Scientist: A phenylalanine sits among the charged residues of this mostly helical site, on a Carnobacterium histidine kinase N-terminal domain-containing protein. The target sequence is: MNQKIYDYLKKHDLEFIDYWVNEYYIHSNEHTLRASEKDYLIEYRKECLFLFQASLDTQMKKTNLSDICQGIGEDRAAMSTPFKEVYFNFFEYSKAMLEFLIQHKKEEKIAVSYEELLEYMLLVRKHETENSYAIYSGYMDYTFKAVL

The starting nanobody, numbered sequentially along its chain, is: QVQLQESGGGLVQAGGSLRLSCAASGGTSSLLGMGWFRQAPGKEREFVAASVSVLDTTYYADSVRGRFTISRDNAKNTVYLEMNSLKPEDTAVYYCAARRFFIYGYDKPSLYRFWGQGTQVTVSS

Co-folded model of the target and the binder:
Amino acid sequence: MNQKIYDYLKKHDLEFIDYWVNEYYIHSNEHTLRASEKDYLIEYRKECLFLFQASLDTQMKKTNLSDICQGIGEDRAAMSTPFKEVYFNFFEYSKAMLEFLIQHKKEEKIAVSYEELLEYMLLVRKHETENSYAIYSGYMDYTFKAVL
Amino acid sequence: QVQLQESGGGLVQAGGSLRLSCAASGGTSSLLGMGWFRQAPGKEREFVAASVSVLDTTYYADSVRGRFTISRDNAKNTVYLEMNSLKPEDTAVYYCAARRFFIYGYDKPSLYRFWGQGTQVTVSS
């Protein structure tokens, strides 16, 4: 992983979480389903921050997030979150993170080339494949145990 | 698979203290949420406290906040519940519970996948 991108994202983690929540998540159906529950959005922000930091660390250390992602899938199934929402929110989150970086590059807040950003986007795509599979696997595992 | 073992229950006078332990074994690397629930005779199982290991975040039921403290030793995969200023209404079977991931729903038993067998706590007047 590119060290300049890693350092920038670690330093601006709360700013990215605010971007994701305010520009995307509050408009999602998942948020609508949960908006009336006490402290939901506060706890959701903590989850997002944890996942963001863990994701960056796995990219840097060449490890994976599979156990955590499987746990997220199980959690969403246990909460009766529709599978459609789990699916869309995962990819919208990934899109939002890359948009955040591109915008900050355009605003000259991060000193990286577009080639460096492209290489990072390919790394993100690799992790998306593994992480999305783990999430969906955890969701289905919980669902099948509830039937059996 | 994951197994949870509680210990440390017993009989204590009102105003006294106890420390419960819950050791997790078997595939514990993905256990991110651990907590305590209790069930008094004739009542529903209720939330007591929870800990999320990687965020060092703790949560408490209103009835125990300020009296009980949850802590976690990640090296031993063990969670502790220190109970101070105990009252007769704290009398219950205390259950350790765990889940692979969690932030929301820490007080909902249905979201915890793994459970211990329970340890009796009795607070006499």

Colleague: That is the target's Phe50, and the binder's Leu32, Val54 and Phe101 rest against it. Nearby, the binder's CDR3 loop forms salt bridges with the target's Glu37, Glu74, Asp75 and Asp141. Every structure and effect here is computed, not measured.

Scientist: Would R100T, in CDR3, improve our predicted hit against the target?

Colleague: No, it's a lateral change, and the starting design stays. The binder's Arg100 lies against the target's Gly71 and forms a salt bridge with Glu74. Threonine gives up the bridge but hydrogen-bonds to the Gly71 backbone, which may compensate.

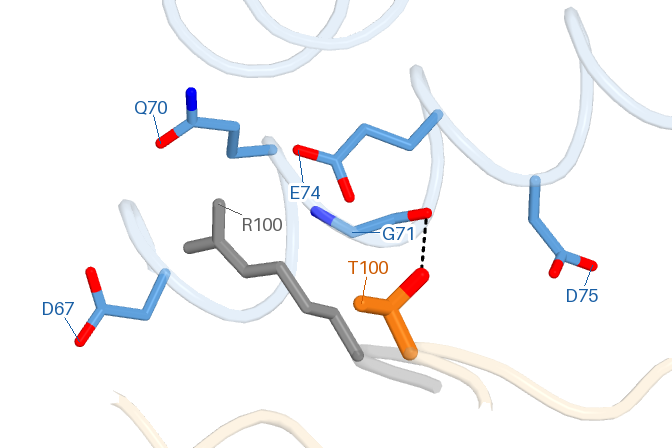
R100T near the target's Gly71 and Glu74, with the old side chain gray, the new one orange and target residues blue. Only one of the repeated predictions is pictured each time, with dashes for its possible hydrogen bonds; the text counts only contacts that most of the models share.

Scientist: What is the verdict on G105L, also in CDR3: tighter, looser or the same?

Colleague: Predicted tighter, so it becomes the running best. Glycine makes no steady contact, whereas leucine reaches the target's Glu37 and Met79. Covering methionine with a nonpolar side chain plausibly outweighs the loss of a hydrogen bond from the binder's Tyr104 to the target's Glu37.

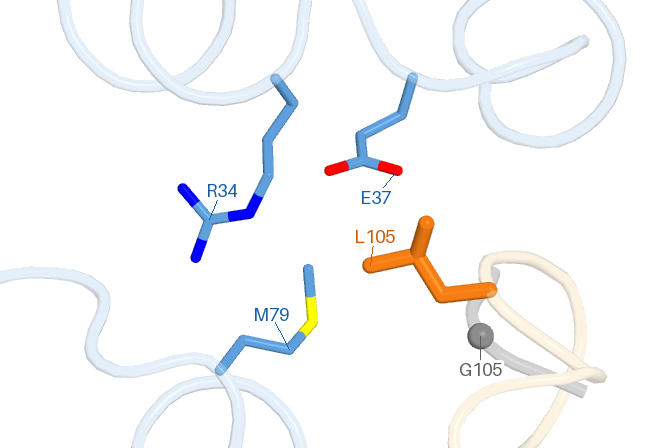
G105L with the target's Arg34, Glu37 and Met79.

Scientist: Can Y104F, next door, be regarded as beneficial?

Colleague: No, it is predicted to be inconsequential and isn't kept. Both rings lie against the target's Tyr40, Glu43, Tyr44, Glu47 and Met79. Without the hydroxyl, a hydrogen bond to the target's Arg76 becomes simple packing, so that bond seems dispensable.

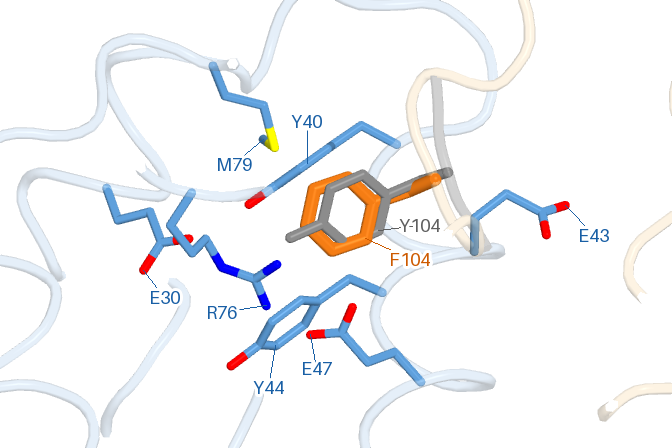
Y104F among the target's Tyr40, Tyr44, Arg76 and Met79.

Scientist: Would swapping the running best for the L105K variant be an improvement?

Colleague: No, a predicted setback, so leucine stays. Its contacts with the target's Glu37 and Met79 give way to a complex that can't be placed reliably. Lysine might seem a match for the glutamate, but this spot probably prefers nonpolar cover for the methionine.

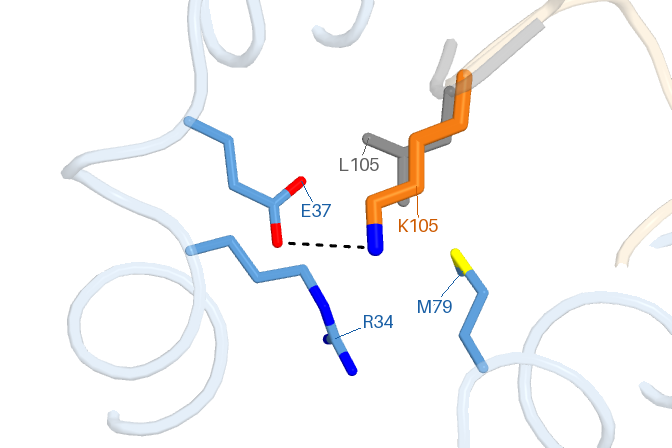
L105K with the target's Arg34, Glu37 and Met79.

Scientist: And Y104V: tighter, looser or the same?

Colleague: Tighter in the model, and it is carried forward. Valine keeps contact with the target's Tyr40, Glu43, Tyr44 and Met79, while letting go of Glu47 and Arg76. The binder's Leu105 now reaches the target's Tyr40, and the binder's Asp62 pairs with the target's Lys38. Since phenylalanine makes no difference here, the smaller size may be what lets the loop settle.

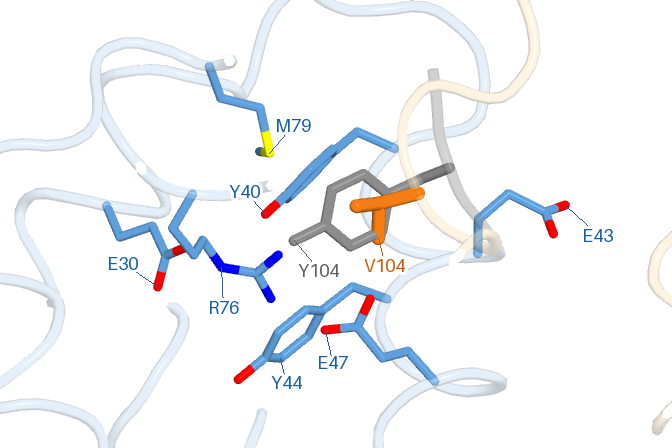
Y104V among the target's Tyr40, Glu43, Tyr44 and Met79.

Scientist: Does K108Q, further along CDR3, benefit engagement of the target?

Colleague: No, it is predicted to be detrimental, and lysine stays. The binder's Lys108 forms a salt bridge with the target's Glu37, which glutamine only grazes. Losing the positive charge is the likely cost.

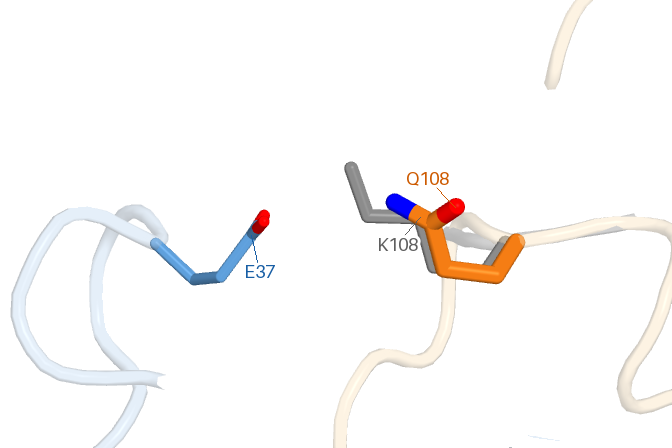
K108Q beside the target's Glu37.

Scientist: Would the R99P variant, near the start of CDR3, improve on the running best?

Colleague: No, the prediction is a large setback, so it is dropped. The binder's Arg99 pairs with the target's Asp75, and with proline no dependable binding arrangement emerges. Proline both removes the charge and constrains the backbone, and either could be responsible.

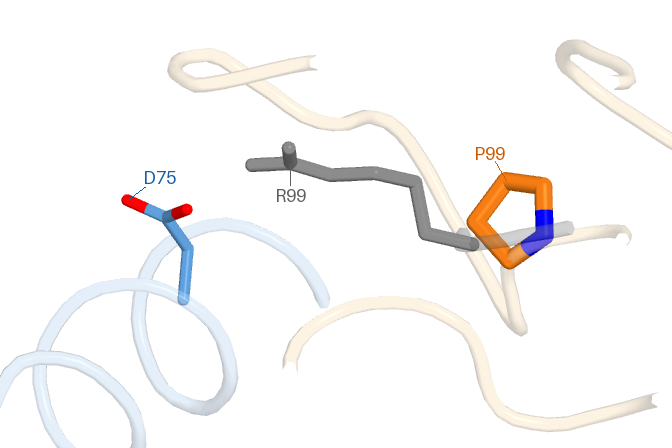
R99P beside the target's Asp75.

Scientist: What is the verdict on F102G, in the middle of that loop?

Colleague: Predicted tighter, making it the running best. Phenylalanine and glycine alike only skim the target's Asp75. Elsewhere, the binder's Leu55 shifts from the target's Phe50 to Lys46, and the binder's Tyr106 loses a hydrogen bond to the target's Asp39. These contacts don't explain the gain, though glycine may let the loop bend more comfortably.

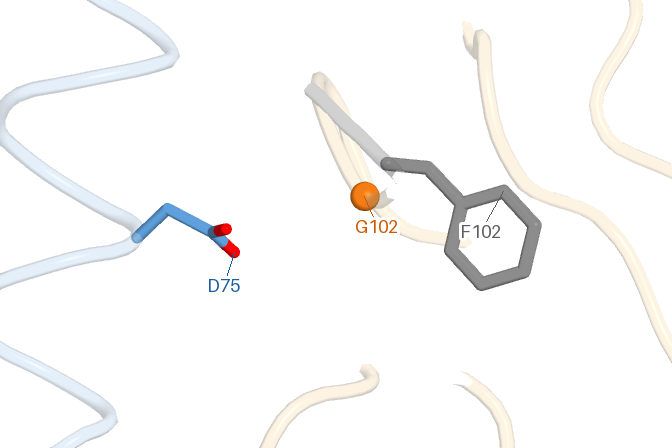
F102G beside the target's Asp75.

Scientist: Can R100I be counted as beneficial?

Colleague: No, it is detrimental in the model, and arginine stays. The binder's Arg100 lies along the target's Glu74 and forms a salt bridge with it, while isoleucine hardly reaches it. Threonine is tolerated in the starting design, so the position may need a polar bond more than it needs a charge.

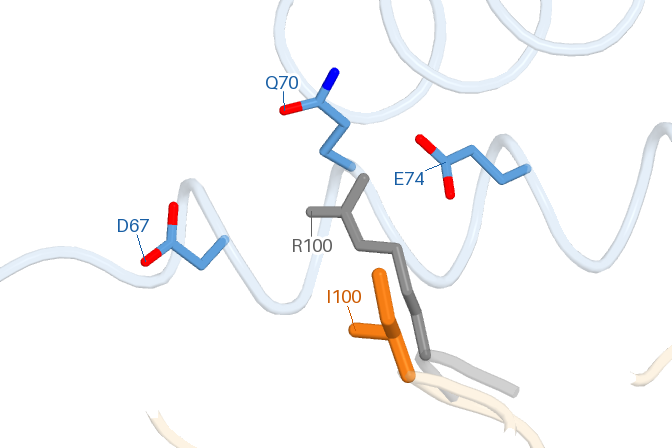
R100I with the target's Asp67, Gln70 and Glu74.

Scientist: Would D56G/L111V, changing CDR2 and CDR3 together, improve our hit?

Colleague: Yes, a predicted improvement, and both are kept. The binder's position 56 makes no steady contact before or after. Its Leu111 rests on the target's Ala78 and Met79, whereas valine only brushes those and Asp75. Meanwhile the binder's Arg100 gains a salt bridge to the target's Asp67, and the binder's Leu32 picks up the target's Phe50. A small repositioning may help, but neither change can be credited alone.

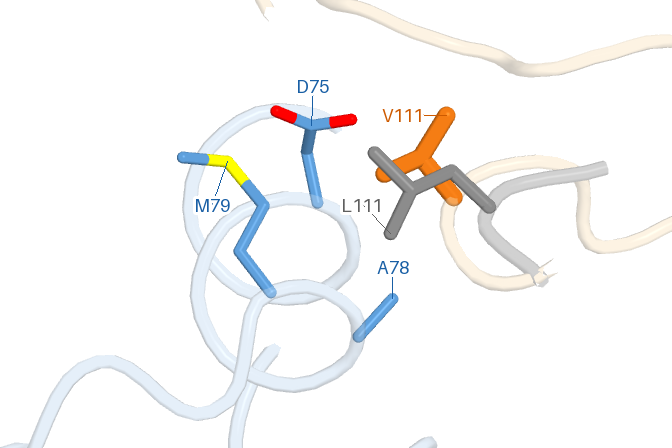
L111V with the target's Asp75, Ala78 and Met79.

Scientist: Is R100H/I103K, both in CDR3, tighter, looser or the same?

Colleague: Much looser, by prediction, and neither is kept. The binder's Arg100 bonds to the side chain and backbone of the target's Asp67. Its Ile103 lies against the target's Glu43, Lys46 and Glu47, with a backbone hydrogen bond to Glu47. The variant has no trustworthy placement. Histidine may be too short, or lysine may disturb the packing beside the target's Lys46, but the effects can't be separated.

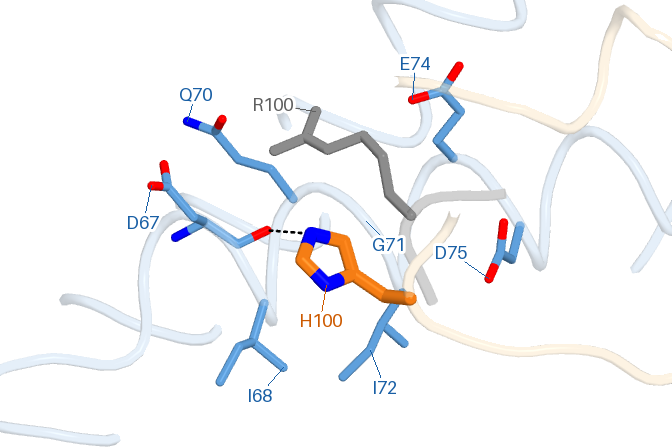
R100H with the target's Asp67, Gly71 and Glu74.

Scientist: Is L55F, in CDR2, beneficial for engagement?

Colleague: Yes, it is predicted to be beneficial and becomes the running best. Leucine touches only the target's Lys46, while phenylalanine also reaches Leu49 and Phe50. The larger ring probably covers more of this nonpolar patch.

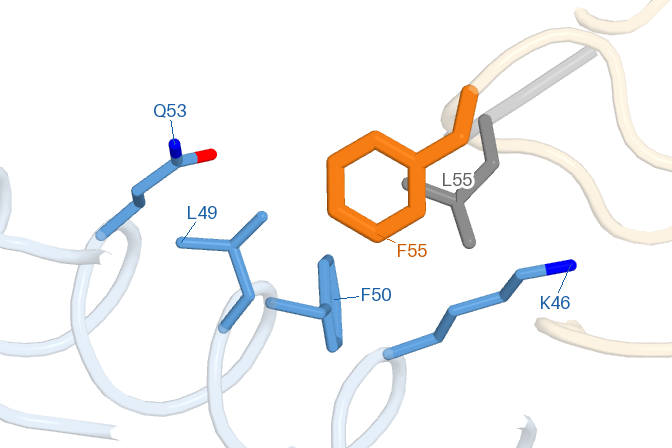
L55F with the target's Lys46, Leu49, Phe50 and Gln53.

Scientist: Would K108Q be an improvement on this newer running best?

Colleague: No, this time the predicted setback is large, and lysine stays. Glutamine manages a hydrogen bond to the target's Glu37 in place of the salt bridge, and the binder's Arg100 stops resting on the target's Gln70. Both designs suggest that a neutral amide cannot stand in for the charge.

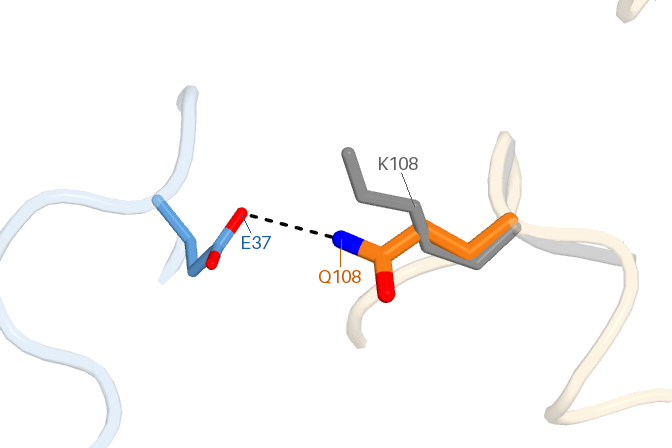
K108Q beside the target's Glu37.

Scientist: What is the verdict on Y106D, in CDR3?

Colleague: Predicted much looser, so tyrosine stays. Its ring lies against the target's Glu43, and with aspartate the model finds no convincing fit. Removing that packing and bringing a negative charge near a glutamate could both hurt.

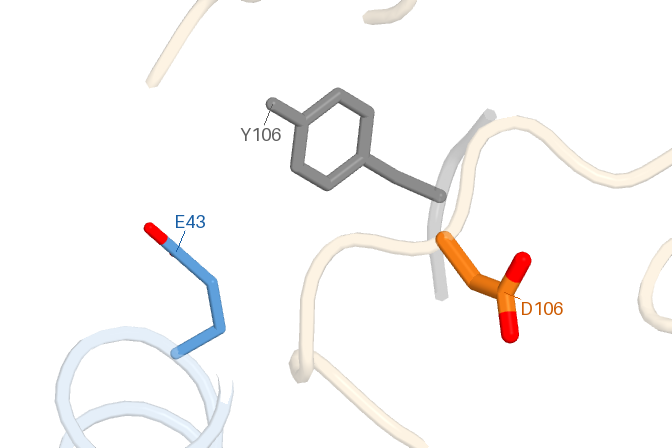
Y106D near the target's Glu43, with the variant laid onto the earlier design's pose.

Scientist: Can S29L, in CDR1, be regarded as beneficial?

Colleague: No, it is predicted to be strongly detrimental and isn't kept. Serine only grazes the target's Asp67, and leucine makes no steady contact. The losses come elsewhere: the binder's Leu32 leaves the target's Phe50, its Phe55 leaves the target's Leu49, and its Arg100 loses the hydrogen bond to the target's Asp67 backbone. The added bulk may reshape CDR1 and displace neighboring loops.

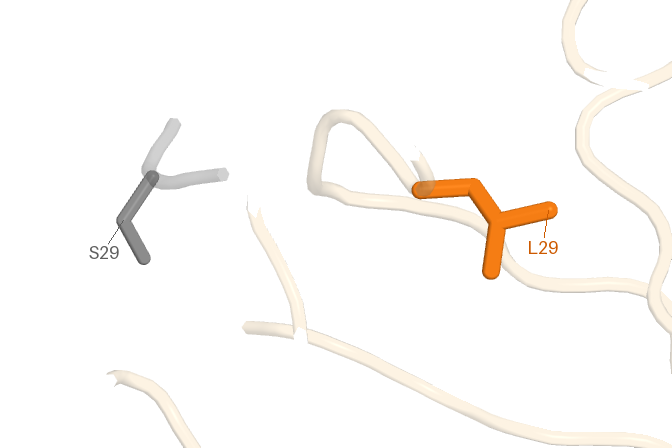
S29L, with the old binder laid onto the new pose and no target residue close enough to be drawn.

Scientist: Which design comes out best overall?

Colleague: The one carrying L55F/D56G/F102G/Y104V/G105L/L111V. It is predicted to bind far better than the start, with a confidently modelled interface. Its sequence is: QVQLQESGGGLVQAGGSLRLSCAASGGTSSLLGMGWFRQAPGKEREFVAASVSVFGTTYYADSVRGRFTISRDNAKNTVYLEMNSLKPEDTAVYYCAARRFGIVLYDKPSVYRFWGQGTQVTVSS

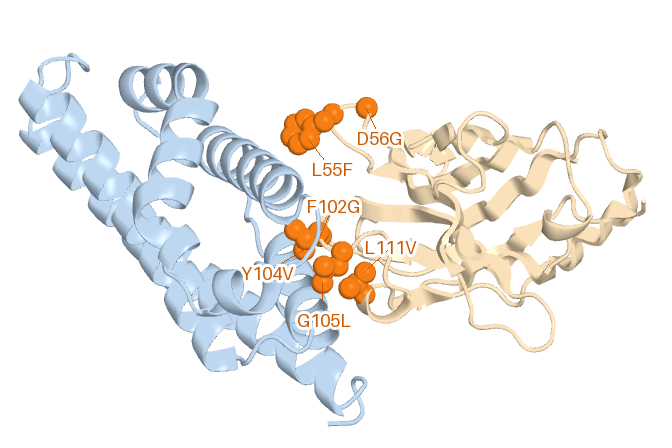
The whole final complex, with the target pale blue, the binder pale orange and side chains that differ from the start as orange spheres.

Scientist: So what does this target want from a binder?

Colleague: The predictions favor nonpolar packing flanked by positive charges. The binder's Leu32, Val54, Phe55 and Phe101 gather around the target's Phe50, with an aromatic ring preferred over leucine at 55. The binder's Ile103 and Tyr106 lie against the target's Glu43. A compact valine at binder position 104 and a leucine at 105 suit the surface around the target's Tyr40 and Met79, and glycine is favored over phenylalanine at 102.

For charge, they favor the binder's Lys108 facing the target's Glu37, and its Arg99 facing the target's Asp75. Binder position 100 appears to need a side chain that can make polar bonds, with arginine reaching the target's Asp67 and Glu74. In the binder, the predictions argue against leucine at 29, proline at 99, isoleucine at 100, lysine at 105, aspartate at 106, glutamine at 108 and the R100H/I103K pair.